# Antibody variants against an X8 domain-containing protein

The target is an X8 domain-containing protein from Magnoliopsida: MANKAALALPLWLLLLSFTSETLLMVHGQEQKTWCVAKPSTEAAALQGILDYACSQVDCSIMEKGCPCSLPDNLINRASIAMNLYYQANGRNRWNCIFRNSALVVVTDPSYGKCIYA

The starting antibody Fv, with heavy (HC) and light (LC) chains each numbered sequentially: VH: QVQLVESGGGVVRPGRSLRLSCAASGFTFSDYDMNWVRQAPGKGLEWVAYIDSLSNSKYYRDSVKGRFTISRDDSKNTLYLQMNSLRTEDTAVYYCARTPTTGWGPSFNDLAMDVWGLGTTVTVSS VL: DIVMTQSPLSLSVTPGEPASISCRSSQSPDPDLLGFYVDWYLQKPGHSPQLLIYLDDFRASGVPDRFSGSGSGTEYTLKISRVEAEDVGVYYCMQNSGYPVTFGQGTKLEIK

In silico complex, binder last:
């Protein structure tokens, strides 16, 4: 009875199988992304986006005394707000267009004690 | 029923001006951003200008900046392109095209030009 | 300016056979390419352009499911699984993720 050959799968074949499947899963499903404002976005668009996003989601993380309240400039506030909206709506790519004023990024944009959602 | 119809094209000499109009019907014009795209004879598509329906912010390709002005009159459902100091390289069929938008939100389809006009021909020649 | 380069510039296809058109963007000044999206347009002979695909892979209303889009980073593809006579025309990719808005140079599809 020569069943030992069936049990002698080379460890490297198992490792190659596992790593290939792991790579596919990482590429397909699990990379977190954020939505941030484009640096070139004009002030009228940033303000409109900020008002819209904060009408849809809780923007209290940007209130005075909270970690994301600084720097107090429009592009920073709009970026935090659009990301709050993007995360709340399941990170669909169409939730980060904002009239061509936003970017999807793969690097965590958090700074200091301001943790992006 | 949704329709965009351009007019105002013609034959002019270099340095002259033309005003193009794009009449919209069958949809709520103010819910759409608007574009002008041109196509020189035998050539590909070239974006010219864009106007945001909310802020009236305007964007232009570099080769027309300072010479062309995009504008809209939502009460008349009409888009305009004022073309000054025309050059022979401005010779093209000019299309207007709409981009859906619903305010300052993320806007589904806000980058796509989903309906195009019939085109109007501009010829700049001496 | 973001340059969109289409390949091939011309295709001759036997009816019922697949076709594939590629579109490559130049390097963006933004190193994060996940927010870059491509639309596809068809201009049939004697007609205005019409939208086929938006946001890389969504079909516009009325577009048959034999058309599909895909891509990421700097490389994007339009596929037609079975070419029909009505598919003749010039195909353009477009990006509107960076100003100015730019089109590829076009790919002419003909029936062999």
């Amino acid at each position: 009875m020569a069943n030992k050959a069936a049990l002698a799968l080379p460890l490297w074949l198992l490792l190659l199988s596992f790593t290939s499947e792991t790579l596919l899963m990482v590429h397909g499903q699990e990379q977190k992304t954020w939505c941030v404002a484009k640096p070139s976005t004009e002030a009228a668009a940033l303000q409109g986006i900020l008002d819209y996003a904060c009408s849809q989601v809780d923007c209290s993380i940007m209130e005075k005394g909270c970690p994301c309240s600084l720097p107090d400039n429009l592009i920073n506030r709009a970026s935090i707000a659009m990301n709050l909206y993007y995360q709340a709506n399941g990170r669909n790519r169409w939730n980060c267009i904002f009239r061509n004023s936003a970017l999807v990024v793969v690097t965590d944009p958090s700074y200091g004690k301001c943790i992006y959602a | 029923q949704v329709q965009l119809v351009e007019s105002g094209g013609g034959v002019v000499r270099p340095g002259r001006s033309l005003r193009l109009s794009c009449a919209a019907s069958g949809f709520t014009f103010s819910d759409y951003d608007m574009n002008w795209v041109r196509q020189a004879p035998g050539k590909g598509l070239e974006w010219v200008a864009y106007i945001d329906s909310l802020s009236n912010s305007k964007y232009y390709r570099d080769s027309v900046k300072g010479r062309f002005t995009i504008s809209r009159d939502d009460s008349k459902n009409t888009l305009y392109l004022q073309m000054n100091s025309l050059r022979t390289e401005d010779t093209a069929v000019y299309y207007c095209a709409r981009t859906p938008t619903t305010g300052w939100g993320p806007s589904f389809n806000d980058l796509a030009m989903d309906v195009w006009g019939l085109g109007t021909t501009v010829t700049v020649s001496s | 300016d973001i340059v969109m380069t289409q390949s091939p510039l011309s295709l001759s296809v036997t009816p019922g056979e697949p076709a594939s058109i590629s579109c490559r963007s130049s390097q963006s000044p933004d190193p994060d390419l996940l927010g870059f999206y491509v639309d596809w347009y068809l201009q049939k002979p004697g007609h205005s352009p019409q939208l086929l695909i938006y946001l890389d892979d969504f079909r516009a209303s009325g577009v048959p499911d034999r058309f599909s889009g895909s891509g990421s980073g700097t490389e994007y593809t339009l596929k037609i699984s079975r070419v029909e006579a009505e598919d003749v025309g010039v195909y353009y990719c477009m990006q509107n993720s960076g100003y100015p808005v730019t089109f590829g140079q076009g790919t002419k599809l003909e029936i062999k």

Every structure and outcome here is a computed prediction, not an experimental measurement.

## LC F58M

In silico, LC F58M should lower affinity relative to the starting design, our first incumbent. LC F58 rests against target W94, whereas the mutant cannot be placed reliably on the target. Flexible methionine may be a poor substitute for a flat ring beside tryptophan.

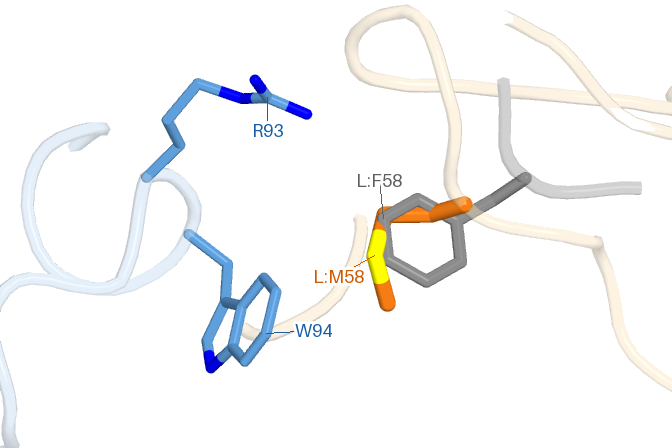
LC F58M near target R93 and W94, with the old side chain gray, the new one orange and target residues blue. Throughout, dashed lines are the polar contacts of just the one model drawn; the description keeps to bonds found in a majority of the models.

## LC V101Y

The LC V101Y mutant's predicted affinity decreases. LC V101 has no consistent target contact, and the mutant's pose is uncertain, so the contacts leave this loss unexplained.

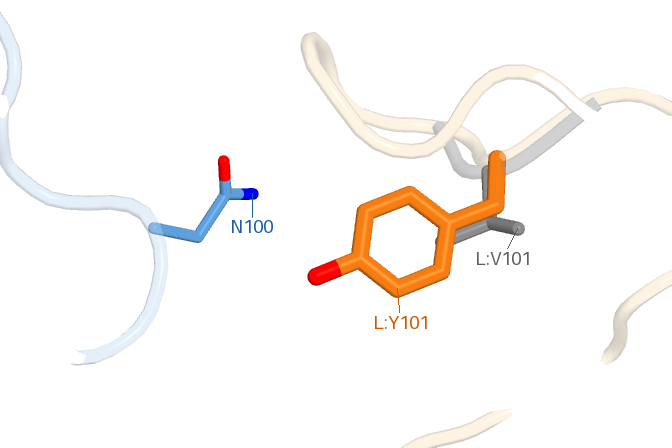
LC V101Y overlaid on the earlier pose, near target N100.

## HC D52E

The binder with HC D52E is expected to bind less avidly than the incumbent. HC D52 forms a salt bridge with target R99. Glutamate keeps the charge, so its extra length may be the problem, although the mutant gives no dependable structure to check.

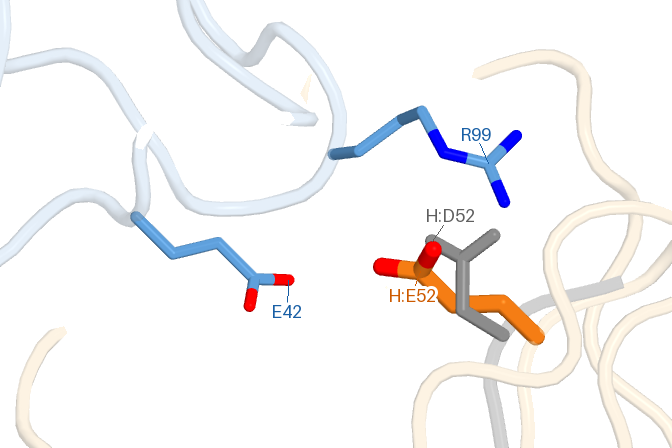
HC D52E overlaid on the earlier pose, near target E42 and R99.

## LC D32P and LC F58H

With LC D32P and LC F58H, the binder's modelled hold is weaker. Originally, LC D32 grazes target V104, V105 and V106, while LC F58 meets target W94. The new contacts are unresolved, and either edit could be responsible.

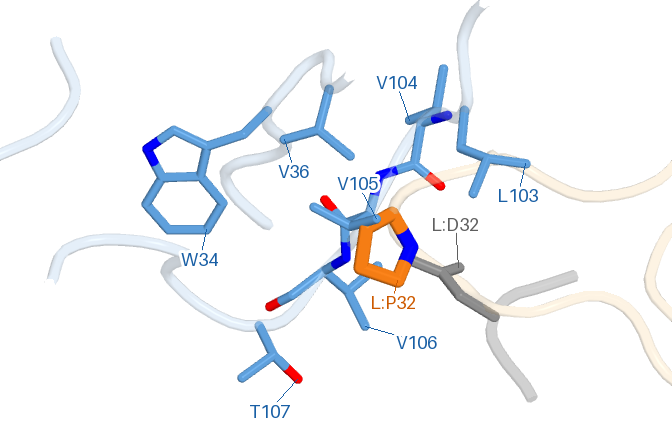
LC D32P overlaid on the earlier pose, beside target L103 through T107.

## HC D52I and HC S55E

In silico, HC D52I with HC S55E should reduce affinity. Isoleucine cannot reproduce the salt bridge from HC D52 to target R99, while HC S55 has no regular partner to lose. With no trustworthy pose and both edits made together, the cause stays open.

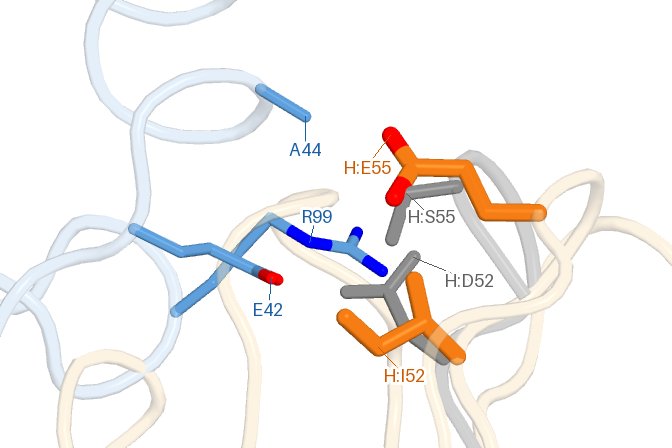
HC D52I and HC S55E overlaid on the earlier pose, near target E42, A44 and R99.

## HC S107M and LC L34I

Predicted affinity falls in the mutant carrying HC S107M and LC L34I. In the incumbent, HC S107 brushes target I97, and LC L34 lies against target V104 and V106. Added bulk or altered branching could disturb the fit, but the mutant's placement is too uncertain to tell.

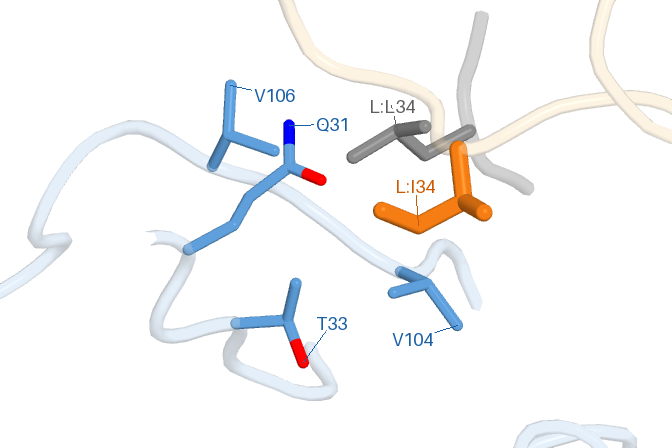
LC L34I near target Q31, T33, V104 and V106.

## HC L54F and LC Y99F

The binder with HC L54F and LC Y99F is predicted to bind less tightly than the incumbent, still the starting design. HC L54 leans on target R99, and LC Y99 just reaches target N100. No convincing pose emerges, and the effects of the edits cannot be separated.

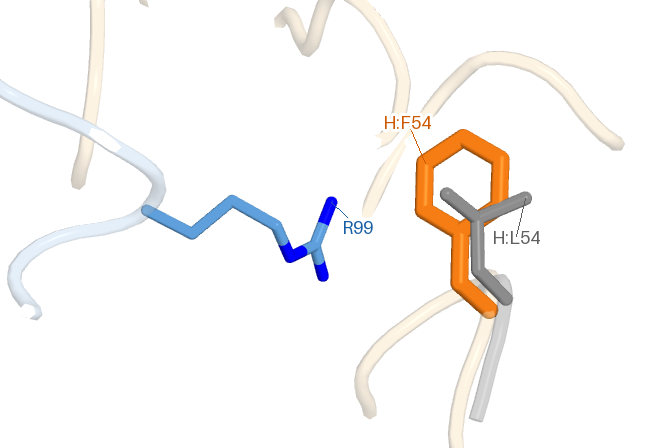
HC L54F beside target R99.

## HC S55I and LC L33V

With HC S55I and LC L33V, the computed hold is stronger, and this mutant becomes the incumbent. Neither position had a steady partner before. Now HC I55 packs against target A44 and LC V33 against target L103, while LC D32 gains contact with target T107.

The added nonpolar packing plausibly outweighs a cost: HC D52 loses its salt bridge to target R99 and sits near the like charge of target E42. Neither edit can be credited alone.

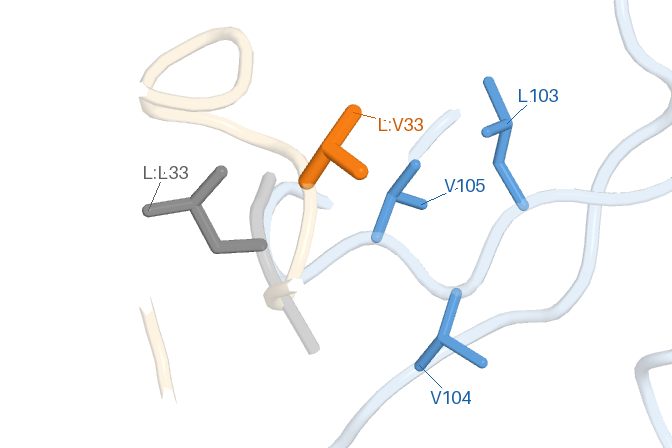
LC L33V near target L103, V104 and V105, with the old binder overlaid on the new pose.

## HC F108P

In silico, HC F108P should raise affinity greatly, and the edit is carried forward. Both side chains contact target W94. Elsewhere, HC I55, W104 and L111 gain packing with target A45, Y52 and R99, respectively. HC T101 loses its hydrogen bond to target R99, and LC D32 and Y37 lose packing with target T107 and R93.

This trade does not obviously explain so large a gain. Proline restricts the backbone and may hold the third HC binding loop in a favorable shape.

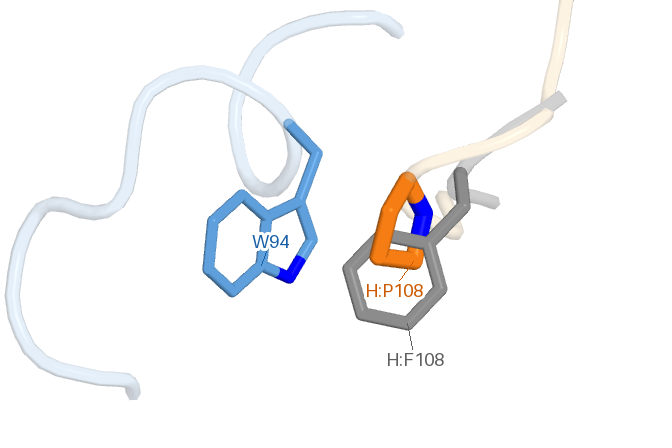
HC F108P beside target W94.

## HC T101G and LC G98D

Predicted affinity is about maintained with HC T101G and LC G98D, and neither edit is kept. Glycine at HC 101 reduces packing against target R99 to a glancing touch. LC D98, like the glycine it replaces, only skims target K38 and N100. Both edits may matter little, or their effects may cancel.

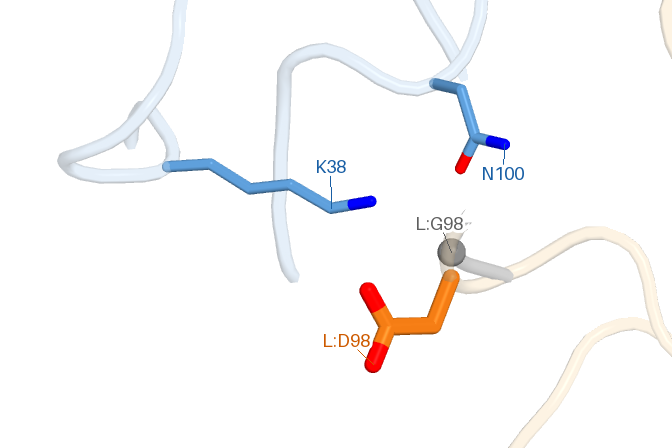
LC G98D near target K38 and N100.

## LC G35N

The binder with LC G35N is expected to bind more avidly than the incumbent, and replaces it. Where glycine makes no lasting contact, asparagine hydrogen-bonds to the backbone of target A102 and V104 and packs against target L103 and V104. An amide can both donate and accept hydrogen bonds, which likely suits this strand's available backbone. The gain comes despite lost packing between HC L111 and target R99.

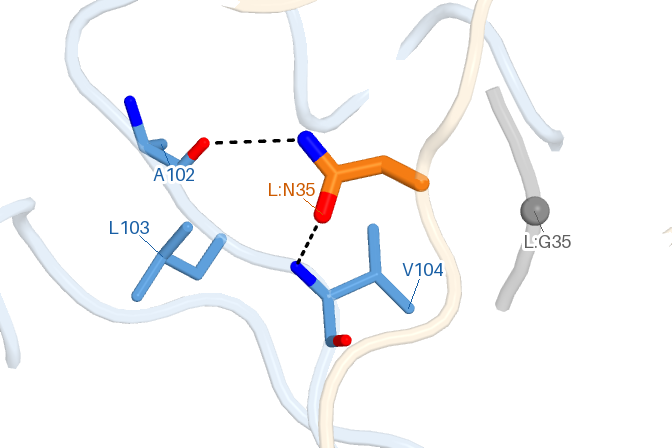
LC G35N near target A102, L103 and V104, with the old binder overlaid on the new pose.

## HC P108V

In the HC P108V mutant, the modelled hold weakens. Valine still meets target W94, but LC N96 loses a hydrogen bond to target N100. Phenylalanine, valine and proline all reach the same tryptophan, which suggests that proline's advantage lies in loop shape.

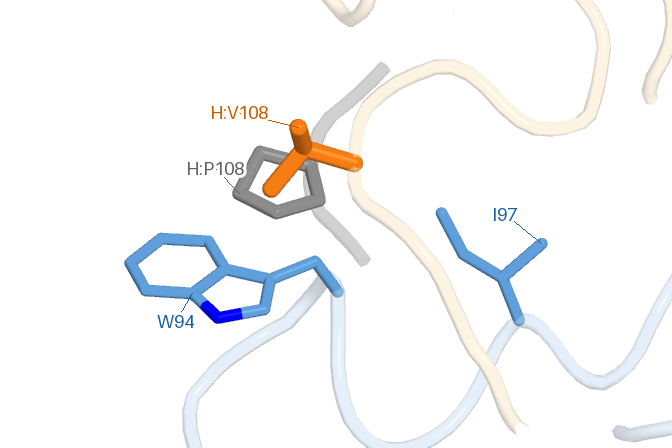
HC P108V near target W94 and I97.

## HC W104L

In silico, HC W104L should lower affinity sharply. Tryptophan spans target A45, G48, I49 and Y52 on a helix, as well as target R99. Leucine makes only a backbone hydrogen bond to target Y52, and neighboring HC G103 loses its backbone bond to target R99. The smaller side chain apparently cannot cover this broad surface.

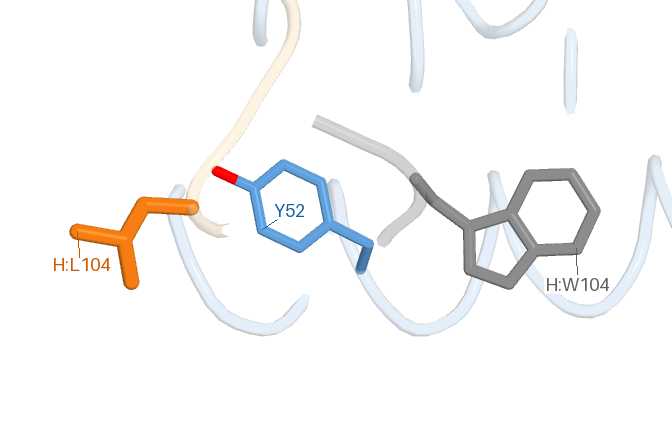
HC W104L near target Y52, with the old binder overlaid on the new pose.

## HC L54F

With HC L54F on its own, predicted affinity decreases. Leucine sits snugly against target R99, but phenylalanine hardly engages it. HC I55 also loses packing with target E42, although HC P106 gains contact with target I97. The rigid ring probably fits this spot less well.

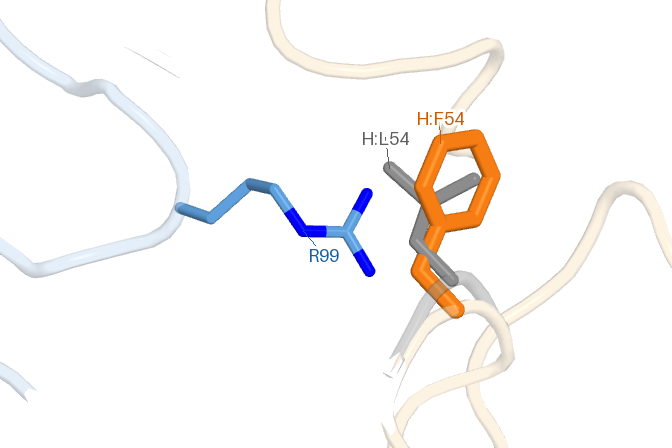
HC L54F next to target R99.

## LC G98Y

The binder with LC G98Y is predicted to bind less avidly than the incumbent. Glycine lightly touches target K38 and N100, and tyrosine only the latter. LC N96 loses a hydrogen bond to target N100, and HC T101 its packing with target R99. Since aspartate is tolerated here in a paired mutant, the ring's bulk may be what unsettles these contacts.

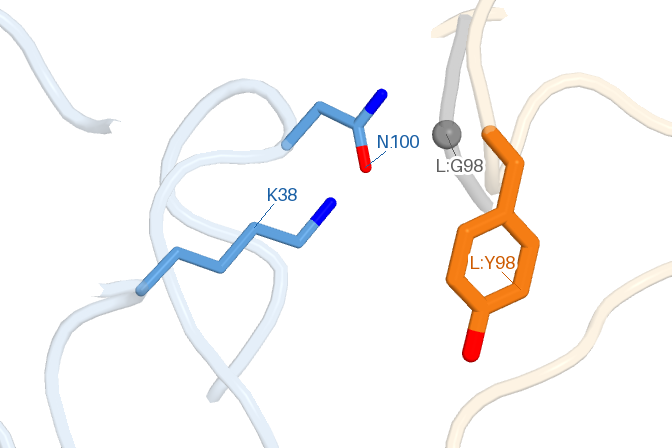
LC G98Y near target K38 and N100.

## HC L54Y

In the HC L54Y mutant, the computed hold is weaker. Like phenylalanine, tyrosine makes only marginal contact with target R99, and HC I55 again loses its packing with target E42. HC T101 also stops packing against target R99. The similar results suggest that an aromatic ring is the wrong shape here, with or without a hydroxyl.

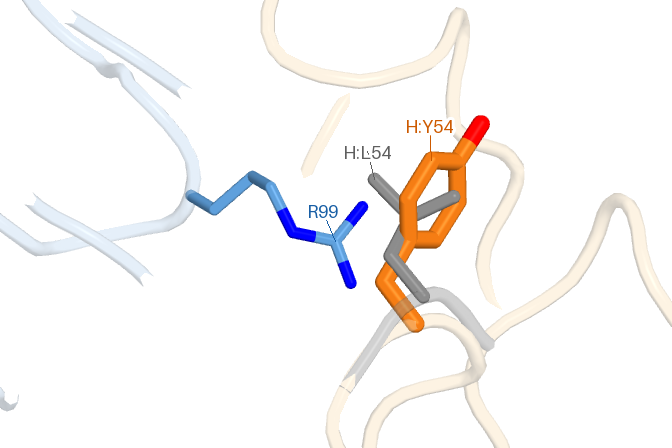
HC L54Y beside target R99.

## What this target wants from a binder

The best design of the series carries HC S55I, HC F108P, LC L33V and LC G35N. Its interface is confidently modelled, and it is predicted to bind far better than the start.

Its sequence is: VH: QVQLVESGGGVVRPGRSLRLSCAASGFTFSDYDMNWVRQAPGKGLEWVAYIDSLINSKYYRDSVKGRFTISRDDSKNTLYLQMNSLRTEDTAVYYCARTPTTGWGPSPNDLAMDVWGLGTTVTVSS VL: DIVMTQSPLSLSVTPGEPASISCRSSQSPDPDVLNFYVDWYLQKPGHSPQLLIYLDDFRASGVPDRFSGSGSGTEYTLKISRVEAEDVGVYYCMQNSGYPVTFGQGTKLEIK

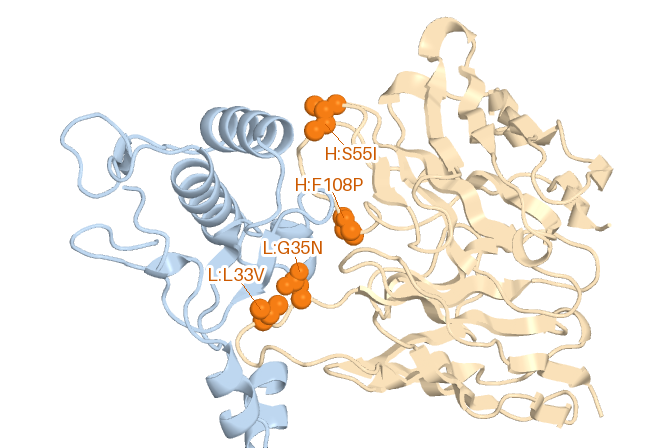
The final complex, with the target pale blue, the binder pale orange and side chains that differ from the start as orange spheres.

The predictions favor a binder that surrounds target R99. In the final model, HC D33 and D52 both form salt bridges with it, HC L54 packs against it, and the backbones of HC T101 and G103 supply hydrogen bonds. The nearby target helix is best served by a broad tryptophan at HC 104, accompanied by isoleucine at HC 55.

Around target W94, the favored residues are proline at HC 108 and phenylalanine at LC 58, with acidic LC D57 pairing with target R93. Along target A102 to V106, they are nonpolar LC V33 and L34, plus an asparagine at LC 35 to bond with the backbone. The evidence for HC I55 and LC V33 applies only to the pair.

The predictions argue against shrinking HC W104 to leucine, lengthening HC D52 to glutamate, replacing HC P108 or LC F58, and placing aromatic rings at HC 54, LC 98 or LC 101.